Student: What is the target, and where does the binder sit?

Tutor: It is a bacterial 3-dehydroquinate dehydratase. An antibody Fv covers a site made of a helix, neighbouring strands and loops. All structures and binding changes here come from computer prediction, not from experiments.

Student: The target sequence is: MKVLVINGPNINFLGIREKSVYGTKNYQDLCDYIKLQSKKLGVQVEILQSNIEGEIIGYIQAAYKKYDGIIINPGAYTHYSIAIYDAIKSVSIKTVEVHISNIHSREEFRRKSVTAPACIGQICGFGFYGYIMAIMALLKEDEA

The starting design is: VH: QVQLQESGPGLVKPSETLSLTCTVSGFLHPLEFWHWVRQAPGKGLEWLGVINAVGYTNYNTPFTSRLTISVDTSKNQFSLKLSSVTAADTAVYYCARSYKQVIDHWGQGTLVTVSS VL: EIVLTQSPDFQSVTPKEKVTITCRASQSVGTNLHWYQQKPDQSPKLLIKHASELVSGIPSRFSGSGSGTDFTLTINSLEAEDAATYYCQQYYSSPLTFGQGTKLEIK

A model of the two together, with the target as the first chain:
Amino acid sequence: MKVLVINGPNINFLGIREKSVYGTKNYQDLCDYIKLQSKKLGVQVEILQSNIEGEIIGYIQAAYKKYDGIIINPGAYTHYSIAIYDAIKSVSIKTVEVHISNIHSREEFRRKSVTAPACIGQICGFGFYGYIMAIMALLKEDEA
Amino acid sequence: QVQLQESGPGLVKPSETLSLTCTVSGFLHPLEFWHWVRQAPGKGLEWLGVINAVGYTNYNTPFTSRLTISVDTSKNQFSLKLSSVTAADTAVYYCARSYKQVIDHWGQGTLVTVSS
Amino acid sequence: EIVLTQSPDFQSVTPKEKVTITCRASQSVGTNLHWYQQKPDQSPKLLIKHASELVSGIPSRFSGSGSGTDFTLTINSLEAEDAATYYCQQYYSSPLTFGQGTKLEIK
């Protein structure tokens, strides 16, 4: 099984910003964790990050007929990007939305996801482990 | 190791369309982005826009009405058309590749002069 | 649009000296800032990616530092072949933008 992991705005700044929200581990720690755990699960992953909405859309589209699943953390685009929603819908690849923090315990404007309805589910509030939960969810869907 | 080469007319008349093609020595990988950047004589670098292998484009704001970037994956090429050119569009035009948000490969550049 | 302002615009330098070029962004670009060298009649060449990562094949006398809005390119012991124009470039947000350039000449 081959999975594309797409991290949105400011995820590459983990360990620098908002340590009370995201902890002290950095973006390289996240990537290393996903690679290590996906290997144990027998899943190939490619991990990408962009702050540019259009590049995120481009990555989603490039996964068409090339990847079996998408894990996306859209960052702030979660709350307003209809374009990302449309891209996920258009490629029809099983997609899991992930957030490191529990977005429902934050500011009211962060509690709504316009992108999650295009996904098979949303996982939030489990830190880096949320990405592994997403891989396991995609593995379960692949068995069907 | 990817190599990029620009081609097209070196002279274009005002009000006409500037047309360039970039030929890529390798495969147009779906996760890579393909850029056009220009440099007027004695001036700095100006980003024009980008395309990927599936046809997603994004253009720098001043050019959105005049610029079209296209891709032909069967020929490993991407192209630029800039309409209604003036002398201000005289520049060296570069094609370039980016991967993981780094432009890491450039063509050698081609001078396009806009003159009567 | 994120404006990148380099300093100085021009510097005449003696070989073996340390050279420092700065780039200031009009808003935070995180570490998504890259440095290019351009010699006359040549295309730009990537030196430093992601603010501080030296590109394979680039001499170790080149280094980069900074994050957010303030960035520095350093040449620790200038060689004659380093005479060129240097650009910073941000890939944090569209449109992609370049600094105005810093031209280094050898005395």

I'll mark the binder's heavy and light chains H: and L:, leaving target residues unprefixed. Numbering runs sequentially along each chain, not by an antibody scheme.

L:S94 in CDR-L3 rests against I52. Gain, loss or no change from L:S94F?

Tutor: A predicted loss. The variant has no reliable pose, but a phenyl ring may be too large here.

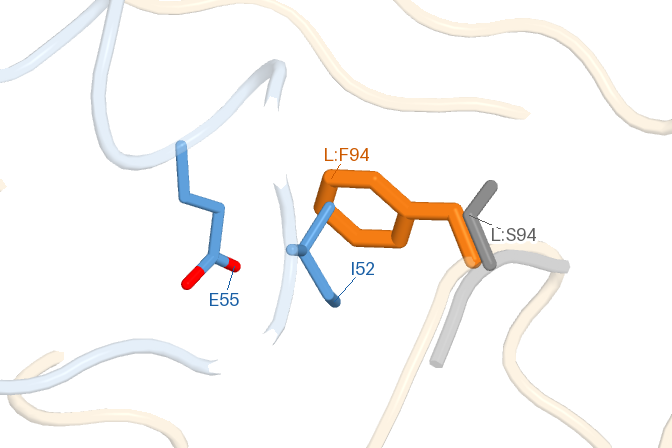
L:S94F is overlaid on the earlier pose near I52 and E55, with the old side chain gray, the new orange and the target blue. Here and below, any dashes link polar atoms that lie close in one sampled model; only those that persist from model to model count as bonds in the text.

Student: Its neighbour L:S93 only grazes I52. How does L:S93Y with L:S94R affect recognition?

Tutor: Predicted recognition suffers, and the placement is uncertain. Both replacements add bulk, and either could be responsible.

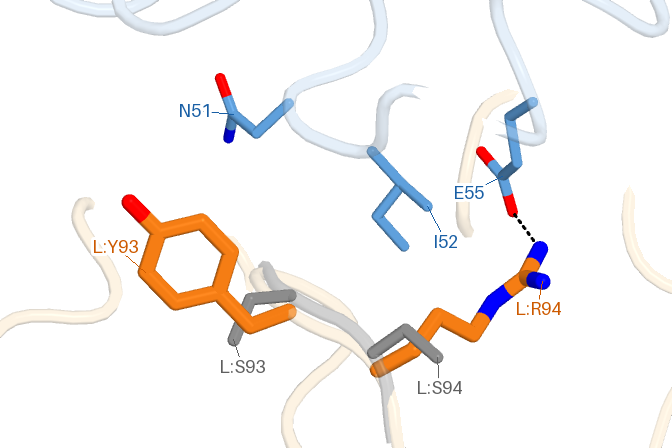
L:S93Y and L:S94R are shown with N51, I52 and E55.

Student: H:Q101 in CDR-H3 hydrogen-bonds to Q49, S50 and N51, while L:G30 in CDR-L1 brushes F13. What is the net effect of H:Q101K with L:G30W?

Tutor: A net loss in predicted binding, with no dependable structure. The added charge or bulk may fit poorly.

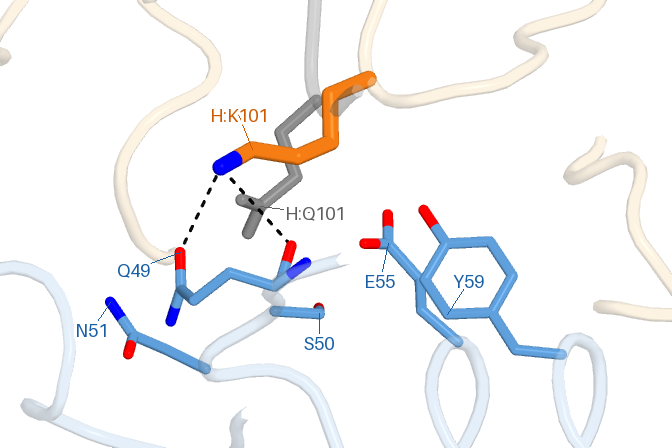
H:Q101K is shown with Q49, S50 and N51.

Student: H:L31 in CDR-H1 lies against L48. If H:L31D were the only difference, would binding stay the same?

Tutor: No, it is expected to decrease. The new contacts are unclear, but burying a carboxylate against leucine is probably costly.

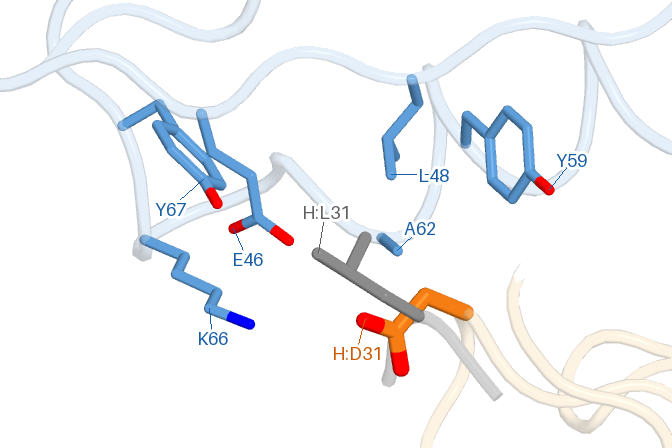
H:L31D is shown with E46, L48 and Y59.

Student: L:L96 in CDR-L3 just reaches I52. Is L:L96Y an improvement?

Tutor: No, a predicted regression, without a trustworthy pose. Tyrosine may lack room. The starting design remains the current lead.

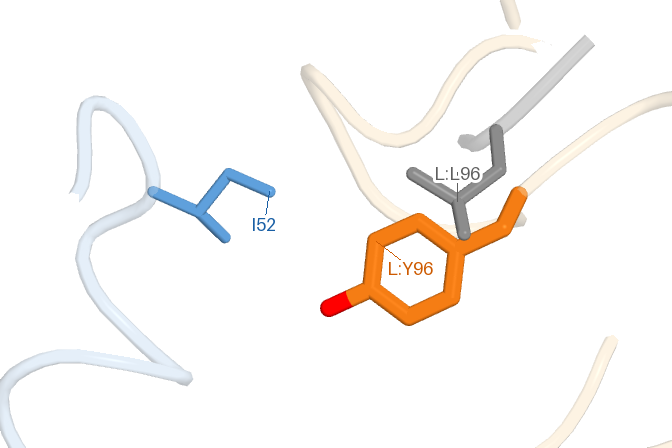
L:L96Y is shown beside I52.

Student: H:K100 in CDR-H3 forms a salt bridge with E46 and touches L48. So if I introduce H:K100N, does binding go down?

Tutor: No, predicted binding goes up sharply, making this the current lead. Asparagine keeps the L48 contact and hydrogen-bonds to the Q49 backbone. Elsewhere, H:L31 gains Y59 and Y67, and H:Y56 gains E55, though H:N52 loses its bond to the G58 backbone. A short, neutral amide seems to suit this strand better than a long, charged chain.

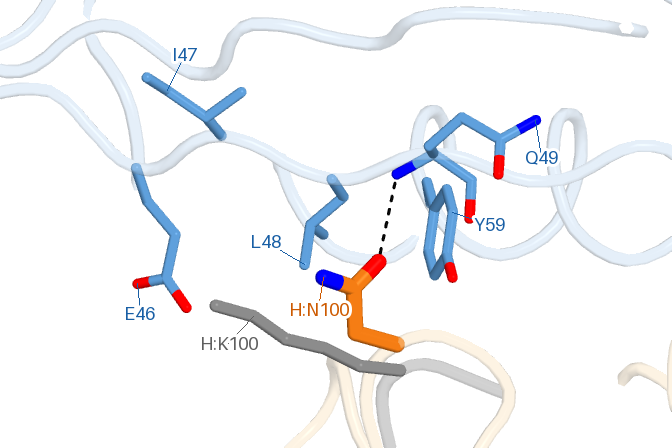
H:K100N is shown with E46, L48 and Q49.

Student: Next door, H:Y99 hydrogen-bonds to E46 and leans on L48. Gain, loss or no change from H:Y99M?

Tutor: A large predicted loss, with no settled pose. Methionine lacks both the ring and the hydroxyl, which probably help anchor the loop.

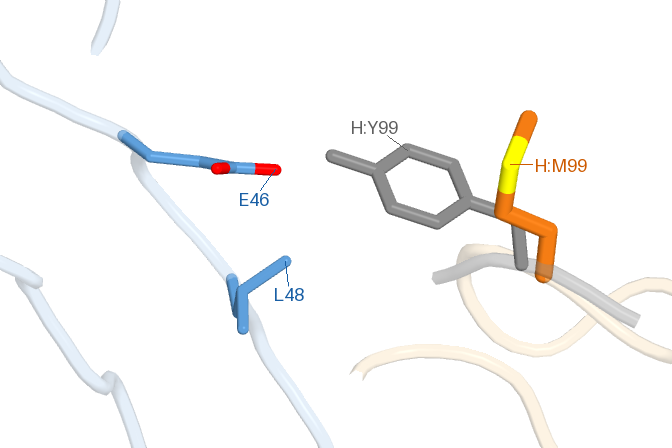
H:Y99M is shown with E46 and L48.

Student: H:E32 in CDR-H1 has no stable contact, and H:Q101 now rests on Q49 and S50. What does H:E32D with H:Q101G do to recognition?

Tutor: Modelled recognition improves, so both join the current lead. H:D32 stays clear of the target and H:G101 skims Y59. L:T31 and L:N32 gain hydrogen bonds to N12, while H:L31 loses Y67 and H:Y56 loses E55. Glycine might let the light chain settle closer, but neither replacement is tested alone.

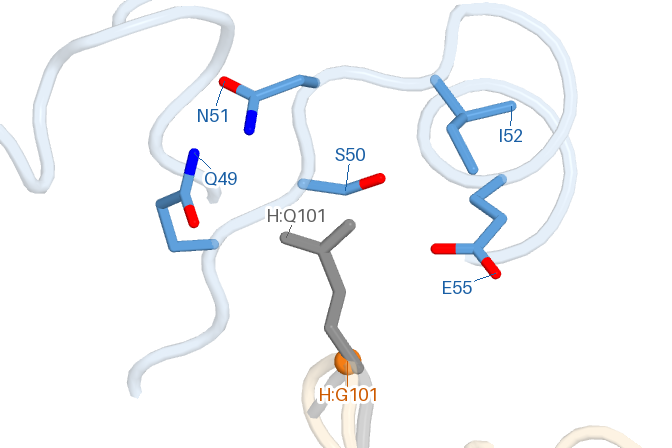
H:Q101G is shown with Q49, S50 and N51.

Student: H:N100 holds L48 and the Q49 backbone, while L:T31 in CDR-L1 bonds to N12 and touches F13. What is the net effect of H:N100Q with L:T31S?

Tutor: A large net loss in predicted binding. No pose is reliable enough to show why. Glutamine may overshoot the backbone, or threonine's methyl group may be missed.

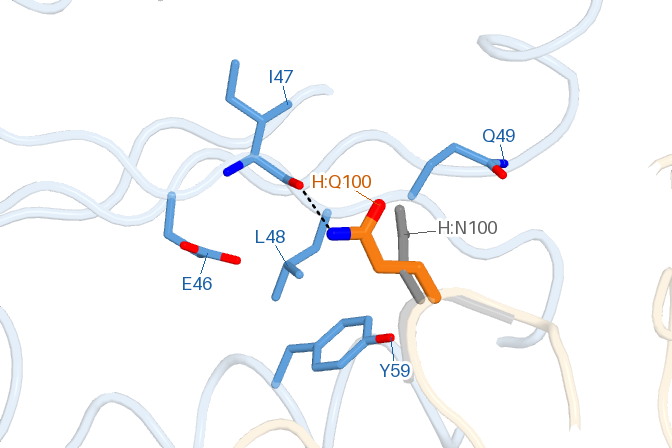
H:N100Q is shown with L48 and Q49.

Student: H:L31 now contacts L4, E46 and L48, and H:V102 in CDR-H3 has no lasting contact. With only H:L31V and H:V102I changed, would binding stay the same?

Tutor: No, it is predicted to increase, and both are carried forward. H:V31 sits against L48 and Y59, while H:I102 stays off the target. H:N52 regains the G58 backbone and L:S94 regains I52, but L:T31 loses its N12 bond. A compact hydrophobe may fit this patch better, or isoleucine may help shape CDR-H3.

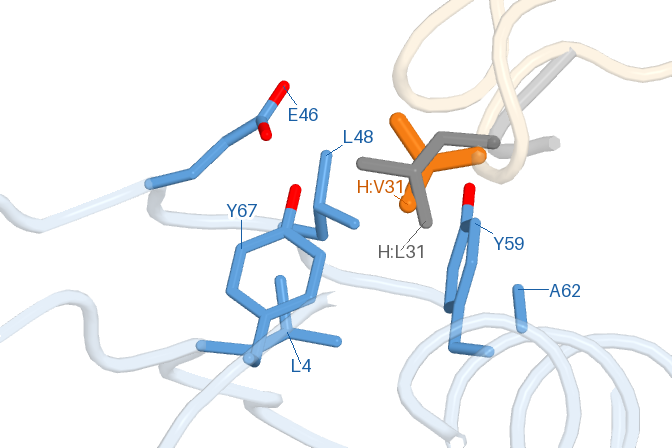
H:L31V is shown with L4, L48 and Y59.

Student: H:N100 still touches L48 and bonds to Q49, and L:G30 barely reaches F13. Is H:N100V with L:G30E an improvement?

Tutor: No, a large predicted regression. L:E30 meets F13 and H:V100 touches Q49, but the backbone bond disappears, as does the contact of L:S94 with I52. Valine's side chain cannot hydrogen-bond, a plausible cause, though the glutamate may contribute.

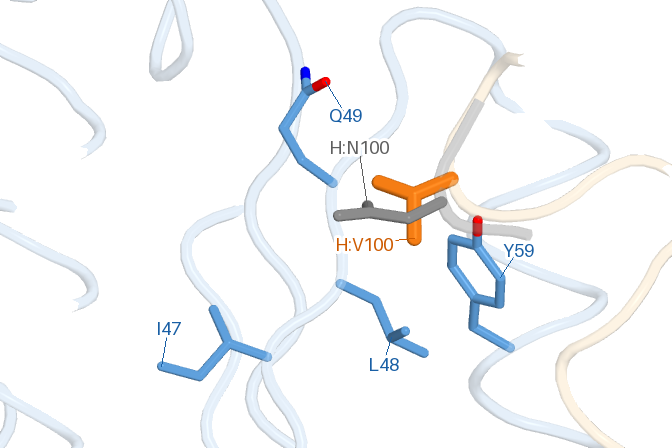
H:N100V is shown with I47, L48 and Q49.

Student: In the current lead, L:S94 lies against I52. So if I introduce L:S94I, does binding go down?

Tutor: Yes, it drops in the prediction. Isoleucine still touches I52, so the contacts don't explain it. Taken with phenylalanine and arginine, it suggests a preference for a small residue.

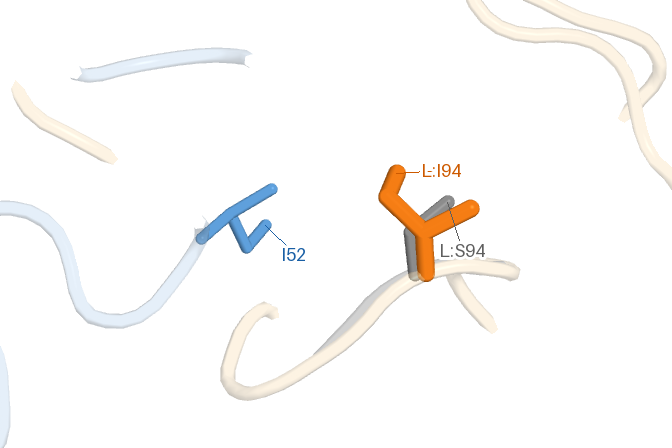
L:S94I is shown beside I52.

Student: L:N32 in CDR-L1 bonds to N12, and L:Y92 in CDR-L3 bonds to N10 and rests on N51. Gain, loss or no change from L:N32G with L:Y92T?

Tutor: A computed loss. Glycine makes no steady contact, and threonine only grazes N51 and I52. Both seem too short to reach their former hydrogen-bond partners.

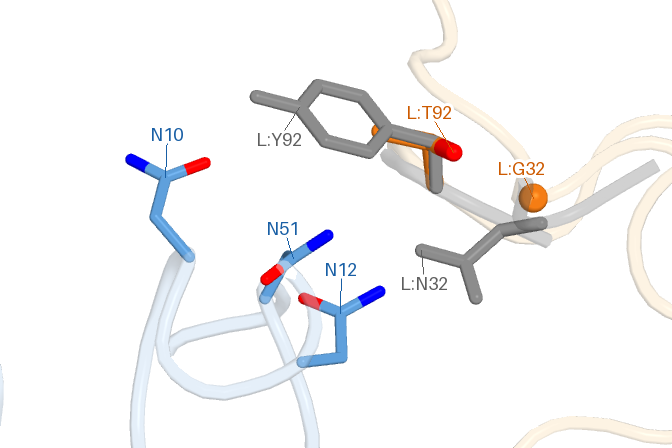
L:N32G and L:Y92T are shown with N10, N12 and N51.

Student: H:Y99 bonds to E46, H:N100 bonds to the Q49 backbone, and both touch L48. How does H:Y99F with H:N100D affect recognition?

Tutor: Predicted recognition suffers. Phenylalanine lies against E46 and L48 without the hydrogen bond, while aspartate keeps asparagine's contacts. The cost could be the missing hydroxyl, a negative charge near E46, or both.

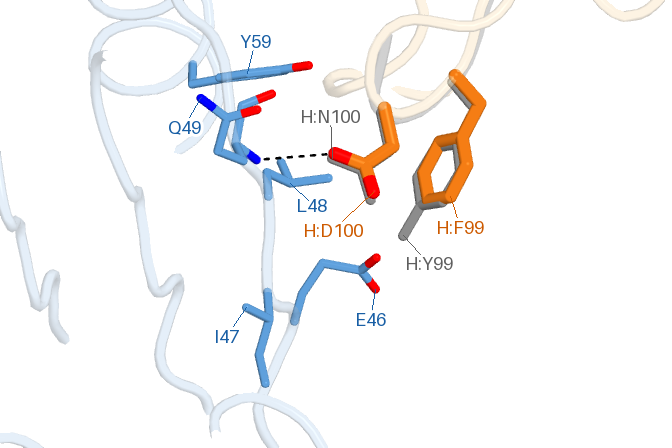
H:Y99F and H:N100D are shown with E46, L48 and Q49.

Student: H:H29 in CDR-H1 skims E46 and Y67. L:Y91 in CDR-L3 covers I52 and E55, hydrogen-bonding to the latter. Is H:H29F with L:Y91N an improvement?

Tutor: No, a large predicted regression. H:F29 has no stable contact, and L:N91 barely reaches I52. Losing tyrosine's ring and hydroxyl seems the likelier cause, although the pair cannot be separated.

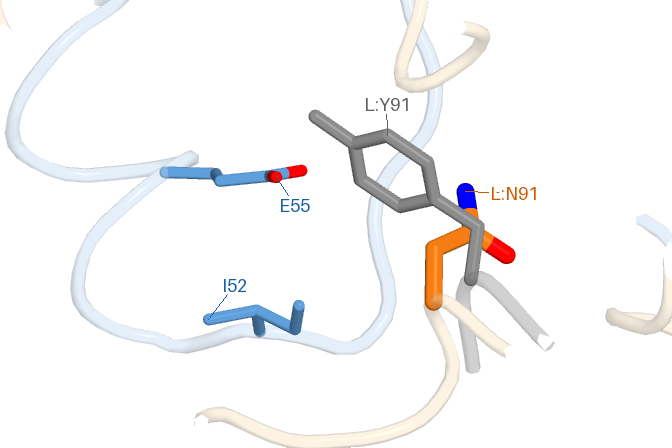
L:Y91N is shown with I52 and E55.

Student: H:L28 in CDR-H1 makes no consistent target contact. So if I introduce H:L28T, does binding go down?

Tutor: No, predicted binding goes up, and this becomes the current lead. Threonine also stays off the target, while H:P30 loses A62 and L:T31 loses F13. These contacts don't explain the gain; a shift in loop shape is one possibility.

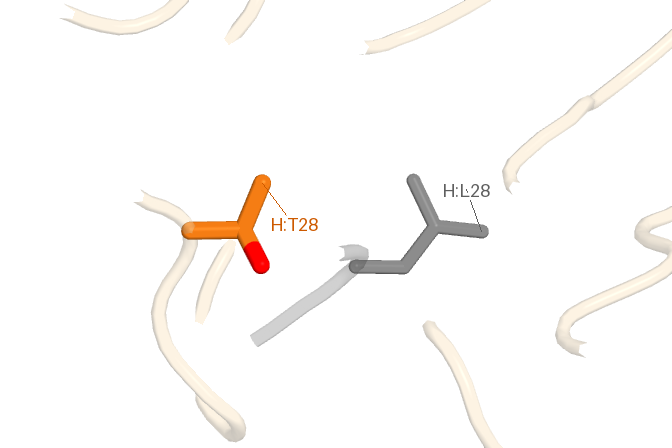
H:L28T is shown with the old binder overlaid on the new pose and no target residue near enough to draw.

Student: Which design comes out best overall?

Tutor: That one, predicted to be far better than the start. It carries H:L28T, H:L31V, H:E32D, H:K100N, H:Q101G and H:V102I, with the light chain unchanged.

Its sequence is: VH: QVQLQESGPGLVKPSETLSLTCTVSGFTHPVDFWHWVRQAPGKGLEWLGVINAVGYTNYNTPFTSRLTISVDTSKNQFSLKLSSVTAADTAVYYCARSYNGIIDHWGQGTLVTVSS VL: EIVLTQSPDFQSVTPKEKVTITCRASQSVGTNLHWYQQKPDQSPKLLIKHASELVSGIPSRFSGSGSGTDFTLTINSLEAEDAATYYCQQYYSSPLTFGQGTKLEIK

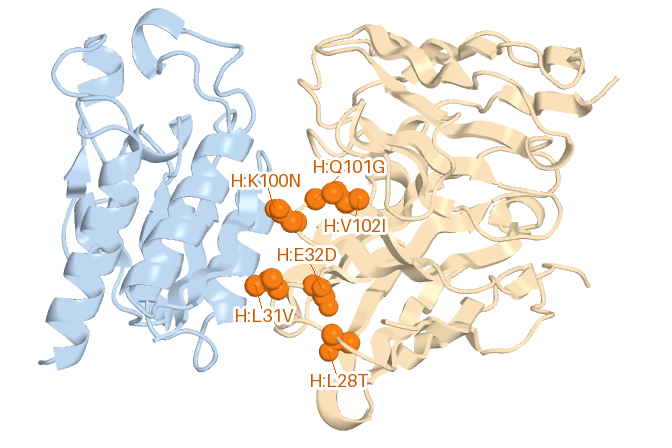
The whole final complex shows the target in pale blue, the binder in pale orange and the side chains that differ from the start as orange spheres.

Student: So what does this target want from a binder?

Tutor: Along the strand, the predictions favor tyrosine at H:99 for E46 and L48, a short neutral amide at H:100 for the Q49 backbone, and a compact hydrophobe at H:31 among L4, L48 and Y59. H:F33, H:N52, H:V54 and H:Y56 cover the helix, though no design varies them.

On the light chain, they favor tyrosines at L:91 and L:92, bonding to E55 and N10, asparagine at L:32 for N12, and a small residue at L:94 beside I52. Glycine at H:101 and threonine at H:28 may help indirectly.

They disfavor extra bulk at L:94 and L:96, negative charge near E46 and L48, and removing the groups that hydrogen-bond to E55, N10, N12 or, from H:100, the Q49 backbone. Preferences drawn from paired replacements are the least certain.